Side-chain replacements in a minibinder against a SpoIIAA-like protein

The target was a SpoIIAA-like protein from Flavobacteriaceae: MTSIQTDQNIVYTIAEGQLDDEDYNRIIPLLKEKIDNFGKVRWYFEMKDFTGWTFSAMWKDLKFDVKNRNNLERVAMVGDKTWEKQLTQLMKPFTEAEIKFYESEDREKARYWIKAITDEDQ

The starting binder was: DELEEIIEDLDEFDKDELKIILSRFDGMAKIMIKGQIEEAEESNNEEAYKKAKKDEKMAEEILKKIKKKIKELEEEEQ

Predicted starting complex, target first:
Amino acid sequence: MTSIQTDQNIVYTIAEGQLDDEDYNRIIPLLKEKIDNFGKVRWYFEMKDFTGWTFSAMWKDLKFDVKNRNNLERVAMVGDKTWEKQLTQLMKPFTEAEIKFYESEDREKARYWIKAITDEDQ
Amino acid sequence: DELEEIIEDLDEFDKDELKIILSRFDGMAKIMIKGQIEEAEESNNEEAYKKAKKDEKMAEEILKKIKKKIKELEEEEQ
């Protein structure tokens, strides 16, 4: 299950439970639209009672990330489980995007950072 | 079904991309499945445990297919 909102060059996703193909069929077109319109996209990804991905969803995520790794500007990962933080560390060496992990209690800091216009706004 | 979809997609990527995919898939699947097993054990949920073990087996099959494709591409370079 995912809840999606967009604003300018940002896609906000809140993932609950397990993400499947249908979730990624909704997310990926929006990410691509932001890339088409702005050149790069910022992605806020909050994990709420999150159990992971189906393999098909994981595969779609990997395909998108590999093909578009130069079109991601910022990724904010928000979660509260140790393995969620470990996933964030896994992503860092494979992309040029700035990636930050925030604990759930710091989600407002994540939302501020993802909107920041420049590094000076941090 | 999921395995077939992934196999069909492997031709979309070059060797360097597949090495990235292999490393990321291996890490993501292991981290996620370990988390699922631990949660199933903590809750004494036998059905969730069996599902996680089945998923572990599927992840191993997917890794084998990705590795096989990489090896084929390396052999083509010789």

All structures and effects described here are computational: a prediction, not an assay, decided each outcome.

1. The first step, I6->E + F13->Y, was predicted to be deleterious. In the binder's first helix, E6 still lay against target W59, but brought a charge to an aromatic surface, and binder D9 lost its hydrogen bond to that ring. In the following loop, Y13 kept target K63 and K67 but lost V66. Either polar group may have been unwelcome, and the starting design was kept.

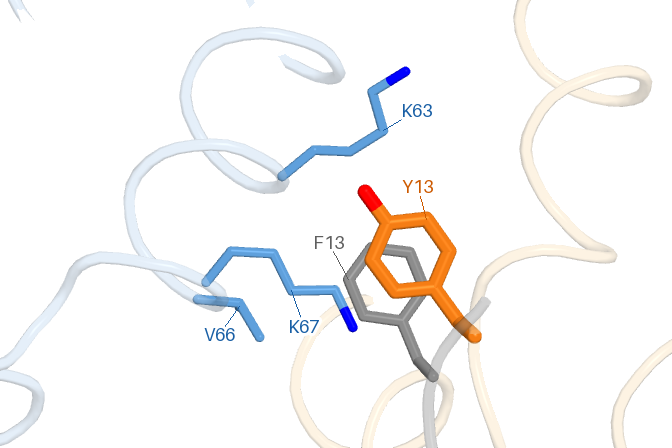
F13->Y beside target K63, V66 and K67, with the old side chain gray, the new one orange and the target's residues blue. Only one of the repeated predictions is pictured each time, with dashes for its possible hydrogen bonds; the discussion ignores those that don't recur across predictions.

2. S23->T + I31->V, both in the second helix, had a neutral predicted effect. T23 rested on target F94 as serine had. V31 preserved the contacts with target W83, Q86 and L87 and added L90, suggesting that a smaller branched hydrocarbon could serve there. Neither replacement was retained.

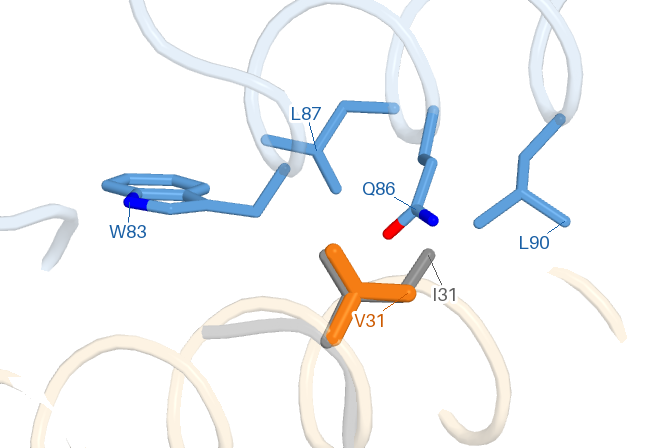
I31->V with target W83, Q86, L87 and L90.

3. With F25->Y + I62->M, computed binding went down. Y25 met the same target residues as phenylalanine, F55, M58 and L62, while binder M62, in the third helix, reached W59 as well as F55. A hydroxyl in such nonpolar surroundings may have been costly, as may the loss of binder E2's contacts with target S56. The pair was discarded.

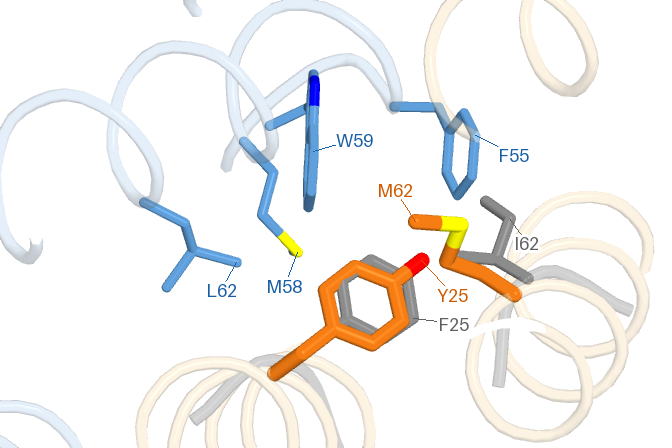
F25->Y + I62->M near target F55, M58, W59 and L62.

4. F25->S + A29->L was also predicted to be deleterious and was dropped. Serine gave up the ring's packing against target F55 and M58 and only grazed L62. One helical turn along, binder L29 gained a hold on F55 and M58, but apparently could not make up for the missing hydrophobic bulk at position 25.

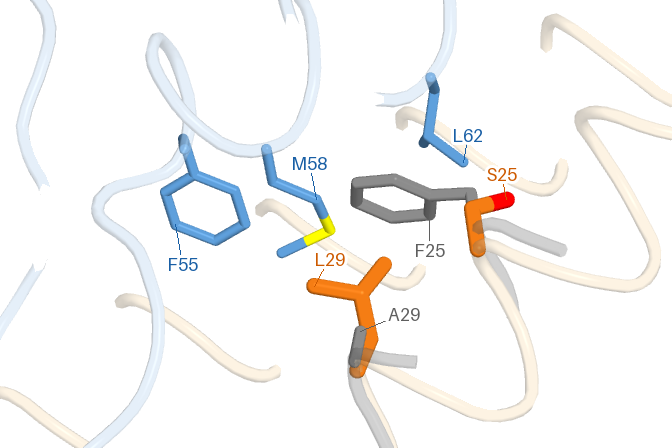
F25->S + A29->L with target F55, M58 and L62.

5. E2->L + E5->A + M32->I left computed binding about unchanged. Binder L2 traded a hydrogen bond to the backbone of target S56 for packing on F55. A5 gave up a hydrogen bond to S56 but also removed a negative charge near target D21. I32 kept target W53 and exchanged G52 and M58 for W83. Gains and losses may have cancelled, and the starting design stood.

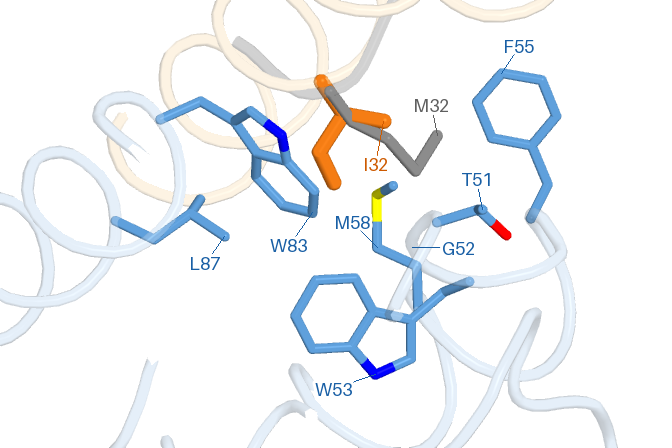
M32->I among target T51, G52, W53, F55, M58, W83 and L87.

6. E2->L + I21->L + A59->S was predicted to be beneficial. Binder L2 again covered target F55. In the second helix, L21 added target L62 to the W59 and V66 that isoleucine had touched, while binder S59, in the third, stayed against F55. Fuller hydrophobic coverage was a plausible cause, although no replacement was tested alone. All three were carried forward into the best design so far.

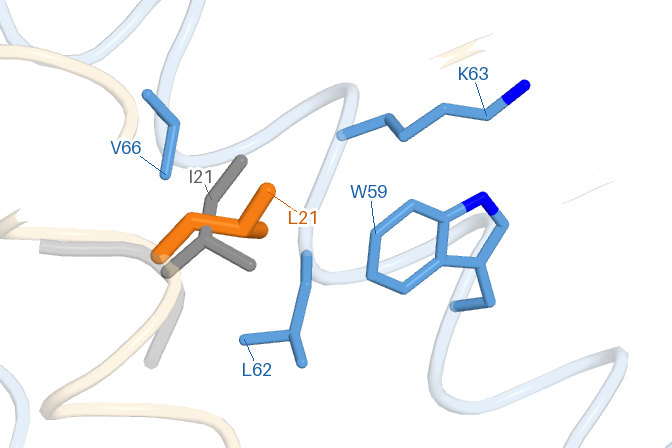
I21->L facing target W59, L62, K63 and V66.

7. Computed binding fell sharply with I6->V + L21->Y. Binder V6 still touched target W59. Y21 kept leucine's partners, reached target K63 and formed a hydrogen bond to the backbone of W59, so lost contacts did not explain the result. The ring may have been too bulky, or the valine too short. Both were rejected.

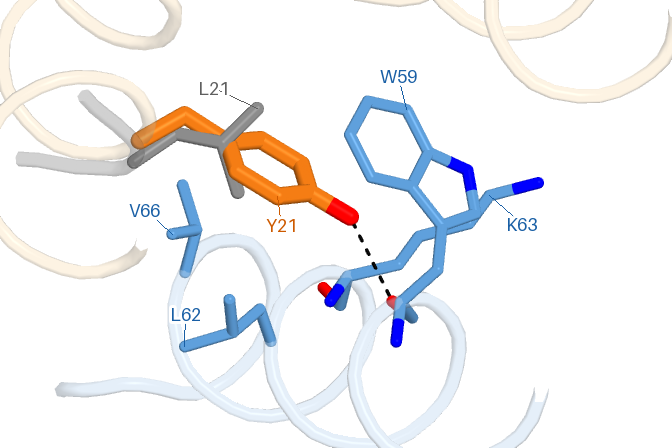
L21->Y with target W59, L62, K63 and V66.

8. The prediction for F13->L + E17->I + A29->N was deleterious. Binder F13 had lain across target K63, V66 and K67, whereas leucine merely brushed the lysines. I17 forfeited glutamate's salt bridges to target K67 and R69. New contacts from binder N29 to target F55 and M58 apparently did not offset the weaker coverage of this basic patch, and the step was not kept.

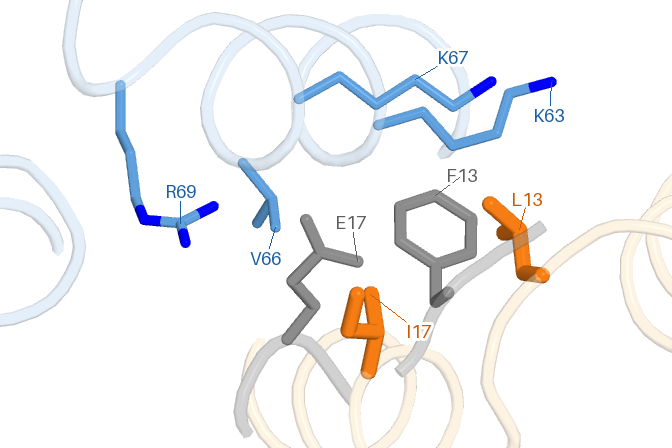
F13->L + E17->I beside target K63, V66, K67 and R69.

9. G27->N + A29->L was predicted to be neutral. Binder N27 settled against target L90, which glycine had scarcely reached, and L29 made no lasting contact with the target this time. Neither was adopted, but the tolerance of L29 here hinted that S25 had been the main liability in step 4.

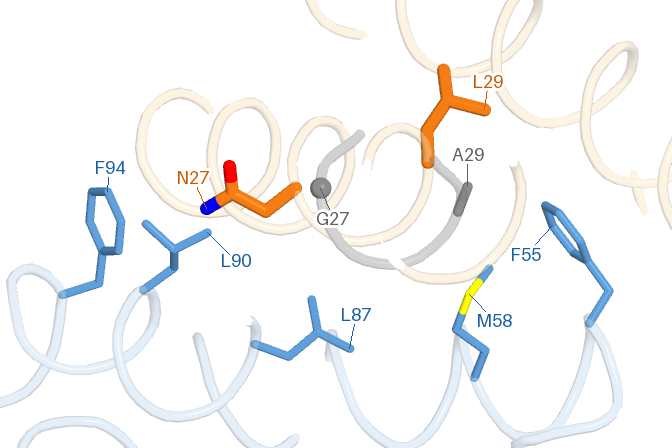
G27->N + A29->L near target F55, M58, L87, L90 and F94.

10. R24->L + M32->Y raised computed binding. Binder R24 had formed a salt bridge with target D65 while lying among nonpolar L62, M91 and F94. Leucine gave up the bridge, kept those neighbours and added L90, probably a better match for so oily a site. Y32 retained methionine's contacts with target G52, W53 and M58, added W83 and hydrogen-bonded to the backbone of W53. Their separate contributions were unresolved, and both entered the best design so far.

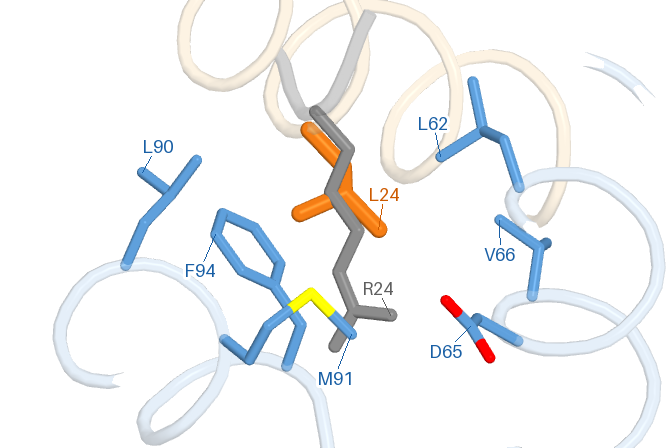
R24->L among target L62, D65, V66, L90, M91 and F94.

11. L10->I + L24->M + G35->D made little predicted difference. Binder I10 lost touch with target W59, and M24 kept L62 and F94 but released L90 and M91. Binder D35, in contrast, packed against target W83 and formed a hydrogen bond to it, which may have balanced the losses. The best design so far was unchanged.

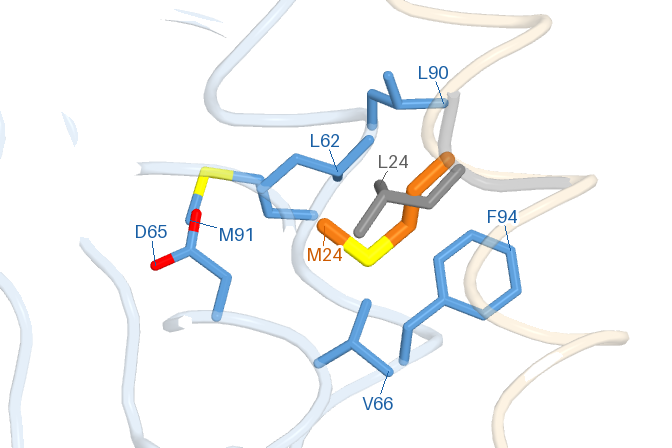
L24->M with target L62, D65, V66, L90, M91 and F94.

12. Under L10->Q + G27->F + M58->L, computed binding went down. Polar Q10 no longer packed on target W59, while binder L58 stayed on F55. F27 spread over target Q86, L87 and L90, but binder I31 lost Q86 and binder I6 lost F55. The large ring may have disturbed the existing fit, although the glutamine could also have been responsible. None was retained.

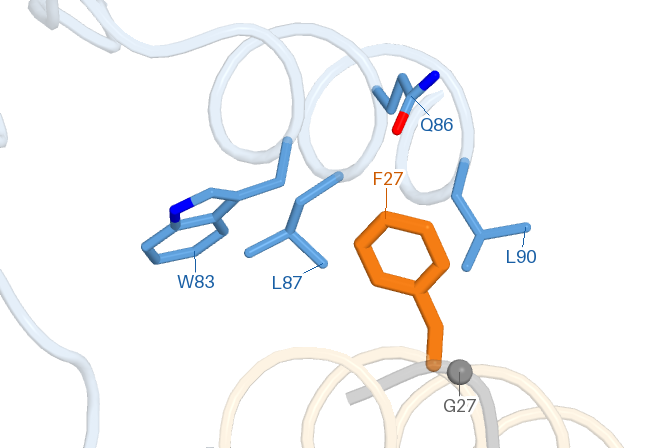
G27->F against target W83, Q86, L87 and L90, with the old binder laid onto the new pose.

13. D9->F + E12->Y was predicted to be strongly deleterious. In the binder's first helix, D9 had hydrogen-bonded to target W59, and both acids had formed salt bridges with target K63. The aromatic residues supplied none of these bonds, leaving F9 against K63 and Y12 with a backbone hydrogen bond to target K67. Removing the lysine's charge partners probably mattered, and the pair was discarded.

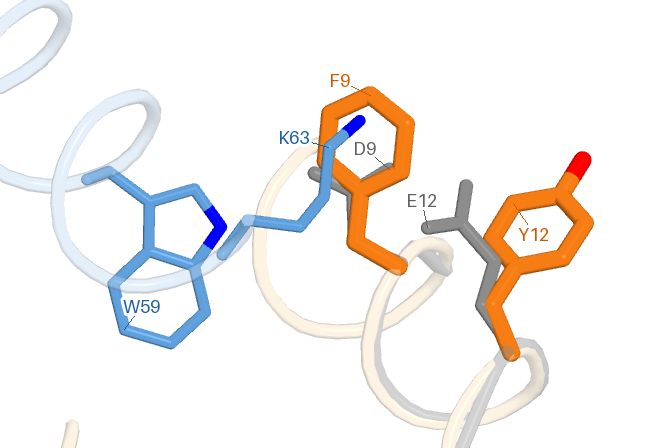
D9->F + E12->Y beside target W59 and K63.

14. E12->Q + I31->L lowered computed binding and was set aside. Binder Q12 kept the backbone hydrogen bond to target K67 but, being uncharged, lost the salt bridge to K63. L31 held target Q86 and L87 while losing W83 and L90. Since valine had reached all of these in step 2, branching close to the backbone may have suited this site.

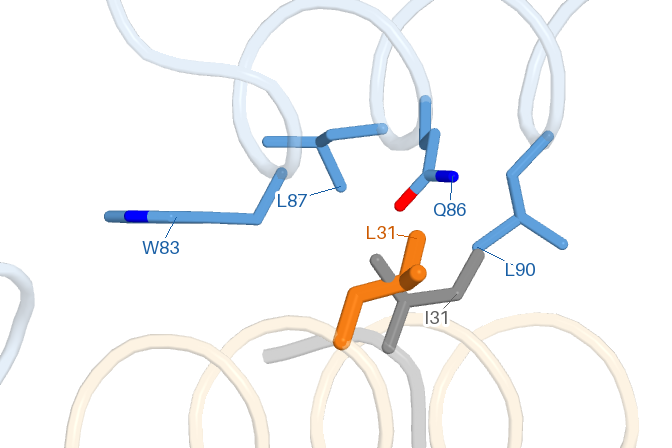
I31->L with target W83, Q86, L87 and L90.

15. A deleterious effect was predicted for E12->G + Y32->W + E39->Y. Binder G12 again lacked the bridge to target K63. W32 covered the same residues as tyrosine but made no hydrogen bond to the backbone of target W53. Y39 lost glutamate's salt bridge to target K81 and hydrogen bond to W83. Each replacement thus removed a polar interaction, any of which could have counted, and none was kept.

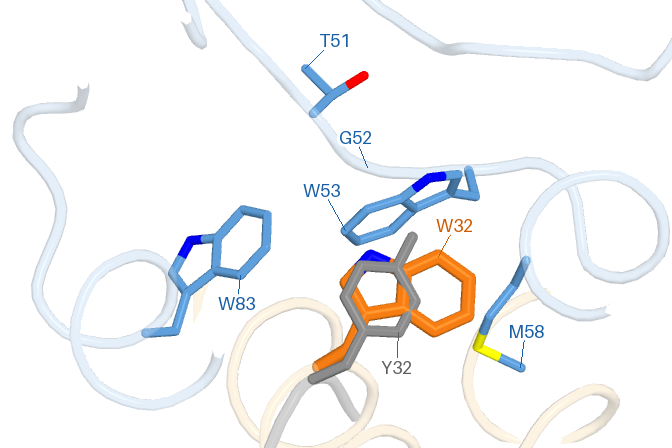
Y32->W near target T51, G52, W53, M58 and W83.

16. With D9->W + L24->F + I31->T, computed binding dropped steeply. Binder W9 lay against target W59, K60 and K63 but lacked aspartate's hydrogen bond and salt bridge. F24 lost target L90, and the more polar T31 lost W83. The resemblance to step 13 pointed to D9, without isolating it. The step was rejected.

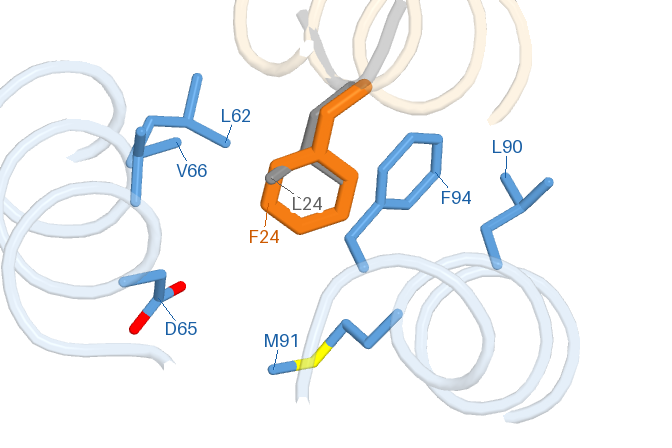
L24->F among target L62, D65, V66, L90, M91 and F94.

17. E12->Q + E17->Q was predicted to be deleterious. The amides were close to the binder's glutamates in size, but the salt bridges to target K63 and K67 disappeared, and Q17 lay on V66 instead of K67. This was the clearest sign that negative charge helped opposite these lysines, and both glutamates stayed.

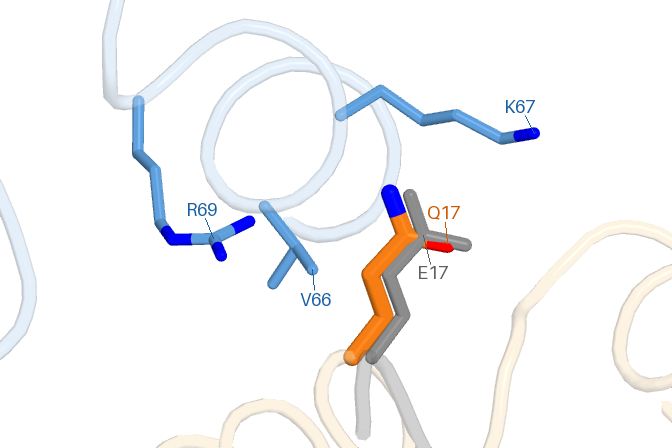
E17->Q beside target V66, K67 and R69.

18. I6->S + L21->V brought a large fall in computed binding. Binder S6 kept target W59 but lost F55. V21 touched the same W59, L62 and V66 as leucine, while neighbouring binder L24 lost L62. Shortening both side chains probably loosened the packing around W59. As in step 7, the two positions changed together and could not be judged separately, and neither replacement was kept.

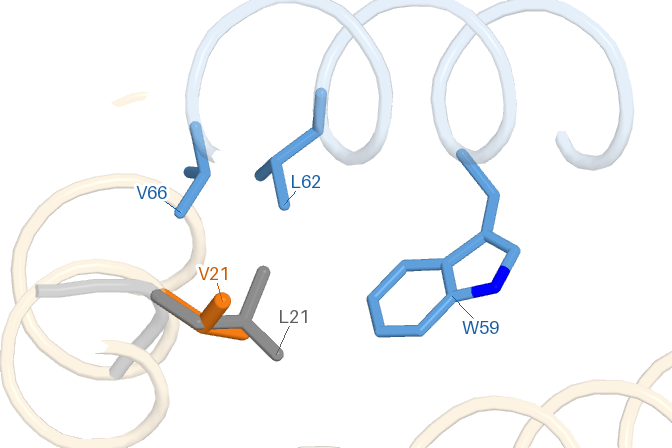
L21->V facing target W59, L62 and V66.

19. For F25->M + G35->A, the predicted effect was beneficial. Binder M25 kept target F55 and L62 and exchanged W59 for M58, while binder M28 regained L62. A flexible nonpolar chain may have fitted more easily than the ring. A35 packed on target W83, which glycine had hardly reached, and alanine generally favors a helix as well. Both were carried forward, with the credit undivided.

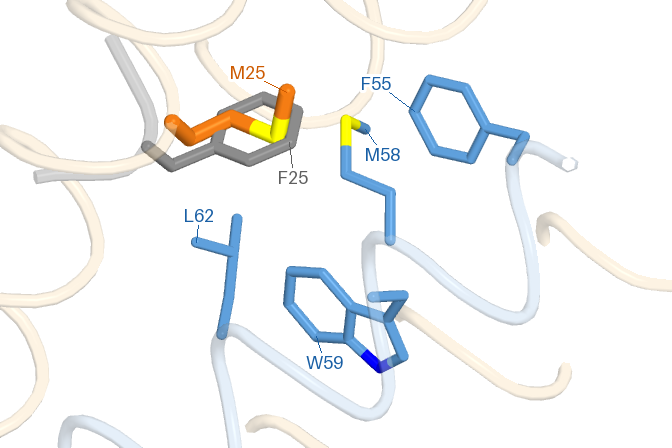
F25->M with target F55, M58, W59 and L62.

The best design overall combined steps 6, 10 and 19, and its computed binding was far above that of the start, with a confidently predicted interface. Its sequence was: DLLEEIIEDLDEFDKDELKILLSLMDGMAKIYIKAQIEEAEESNNEEAYKKAKKDEKMSEEILKKIKKKIKELEEEEQ

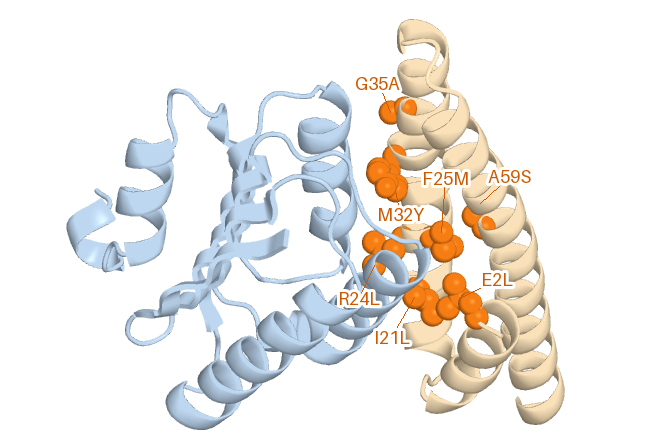
The whole final complex, with the target pale blue, the binder pale orange and the side chains that differ from the start as orange spheres.

For this target, the predictions favored a hydrophobic core with well-placed polar groups at its edges. The binder's second helix carried most of the interface. L21, L24, M25 and the unchanged M28 covered the surface formed by target F55, M58, W59, L62, V66 and F94, while L2 and I6 in the first helix and residues of the third closed around F55. Near target W83, the favored residues were isoleucine or valine at binder position 31, alanine at 35 and tyrosine at 32, which also bonded to the backbone of W53. Opposite target K63 and K67, the predictions favored acidic D9, E12 and E17 around aromatic F13, although E12's salt bridge was not present in every model, including the final one.

The predictions argued against removing those acids, putting smaller or polar residues at binder position 6, placing serine or tyrosine at 25, or using tyrosine or valine at 21. Because replacements always came in groups, these preferences remain inferences. Aromatic bulk that touched more of the target did not reliably improve computed binding, whereas a salt bridge could be given up in a step that improved it, as when leucine replaced arginine in the nonpolar site at position 24.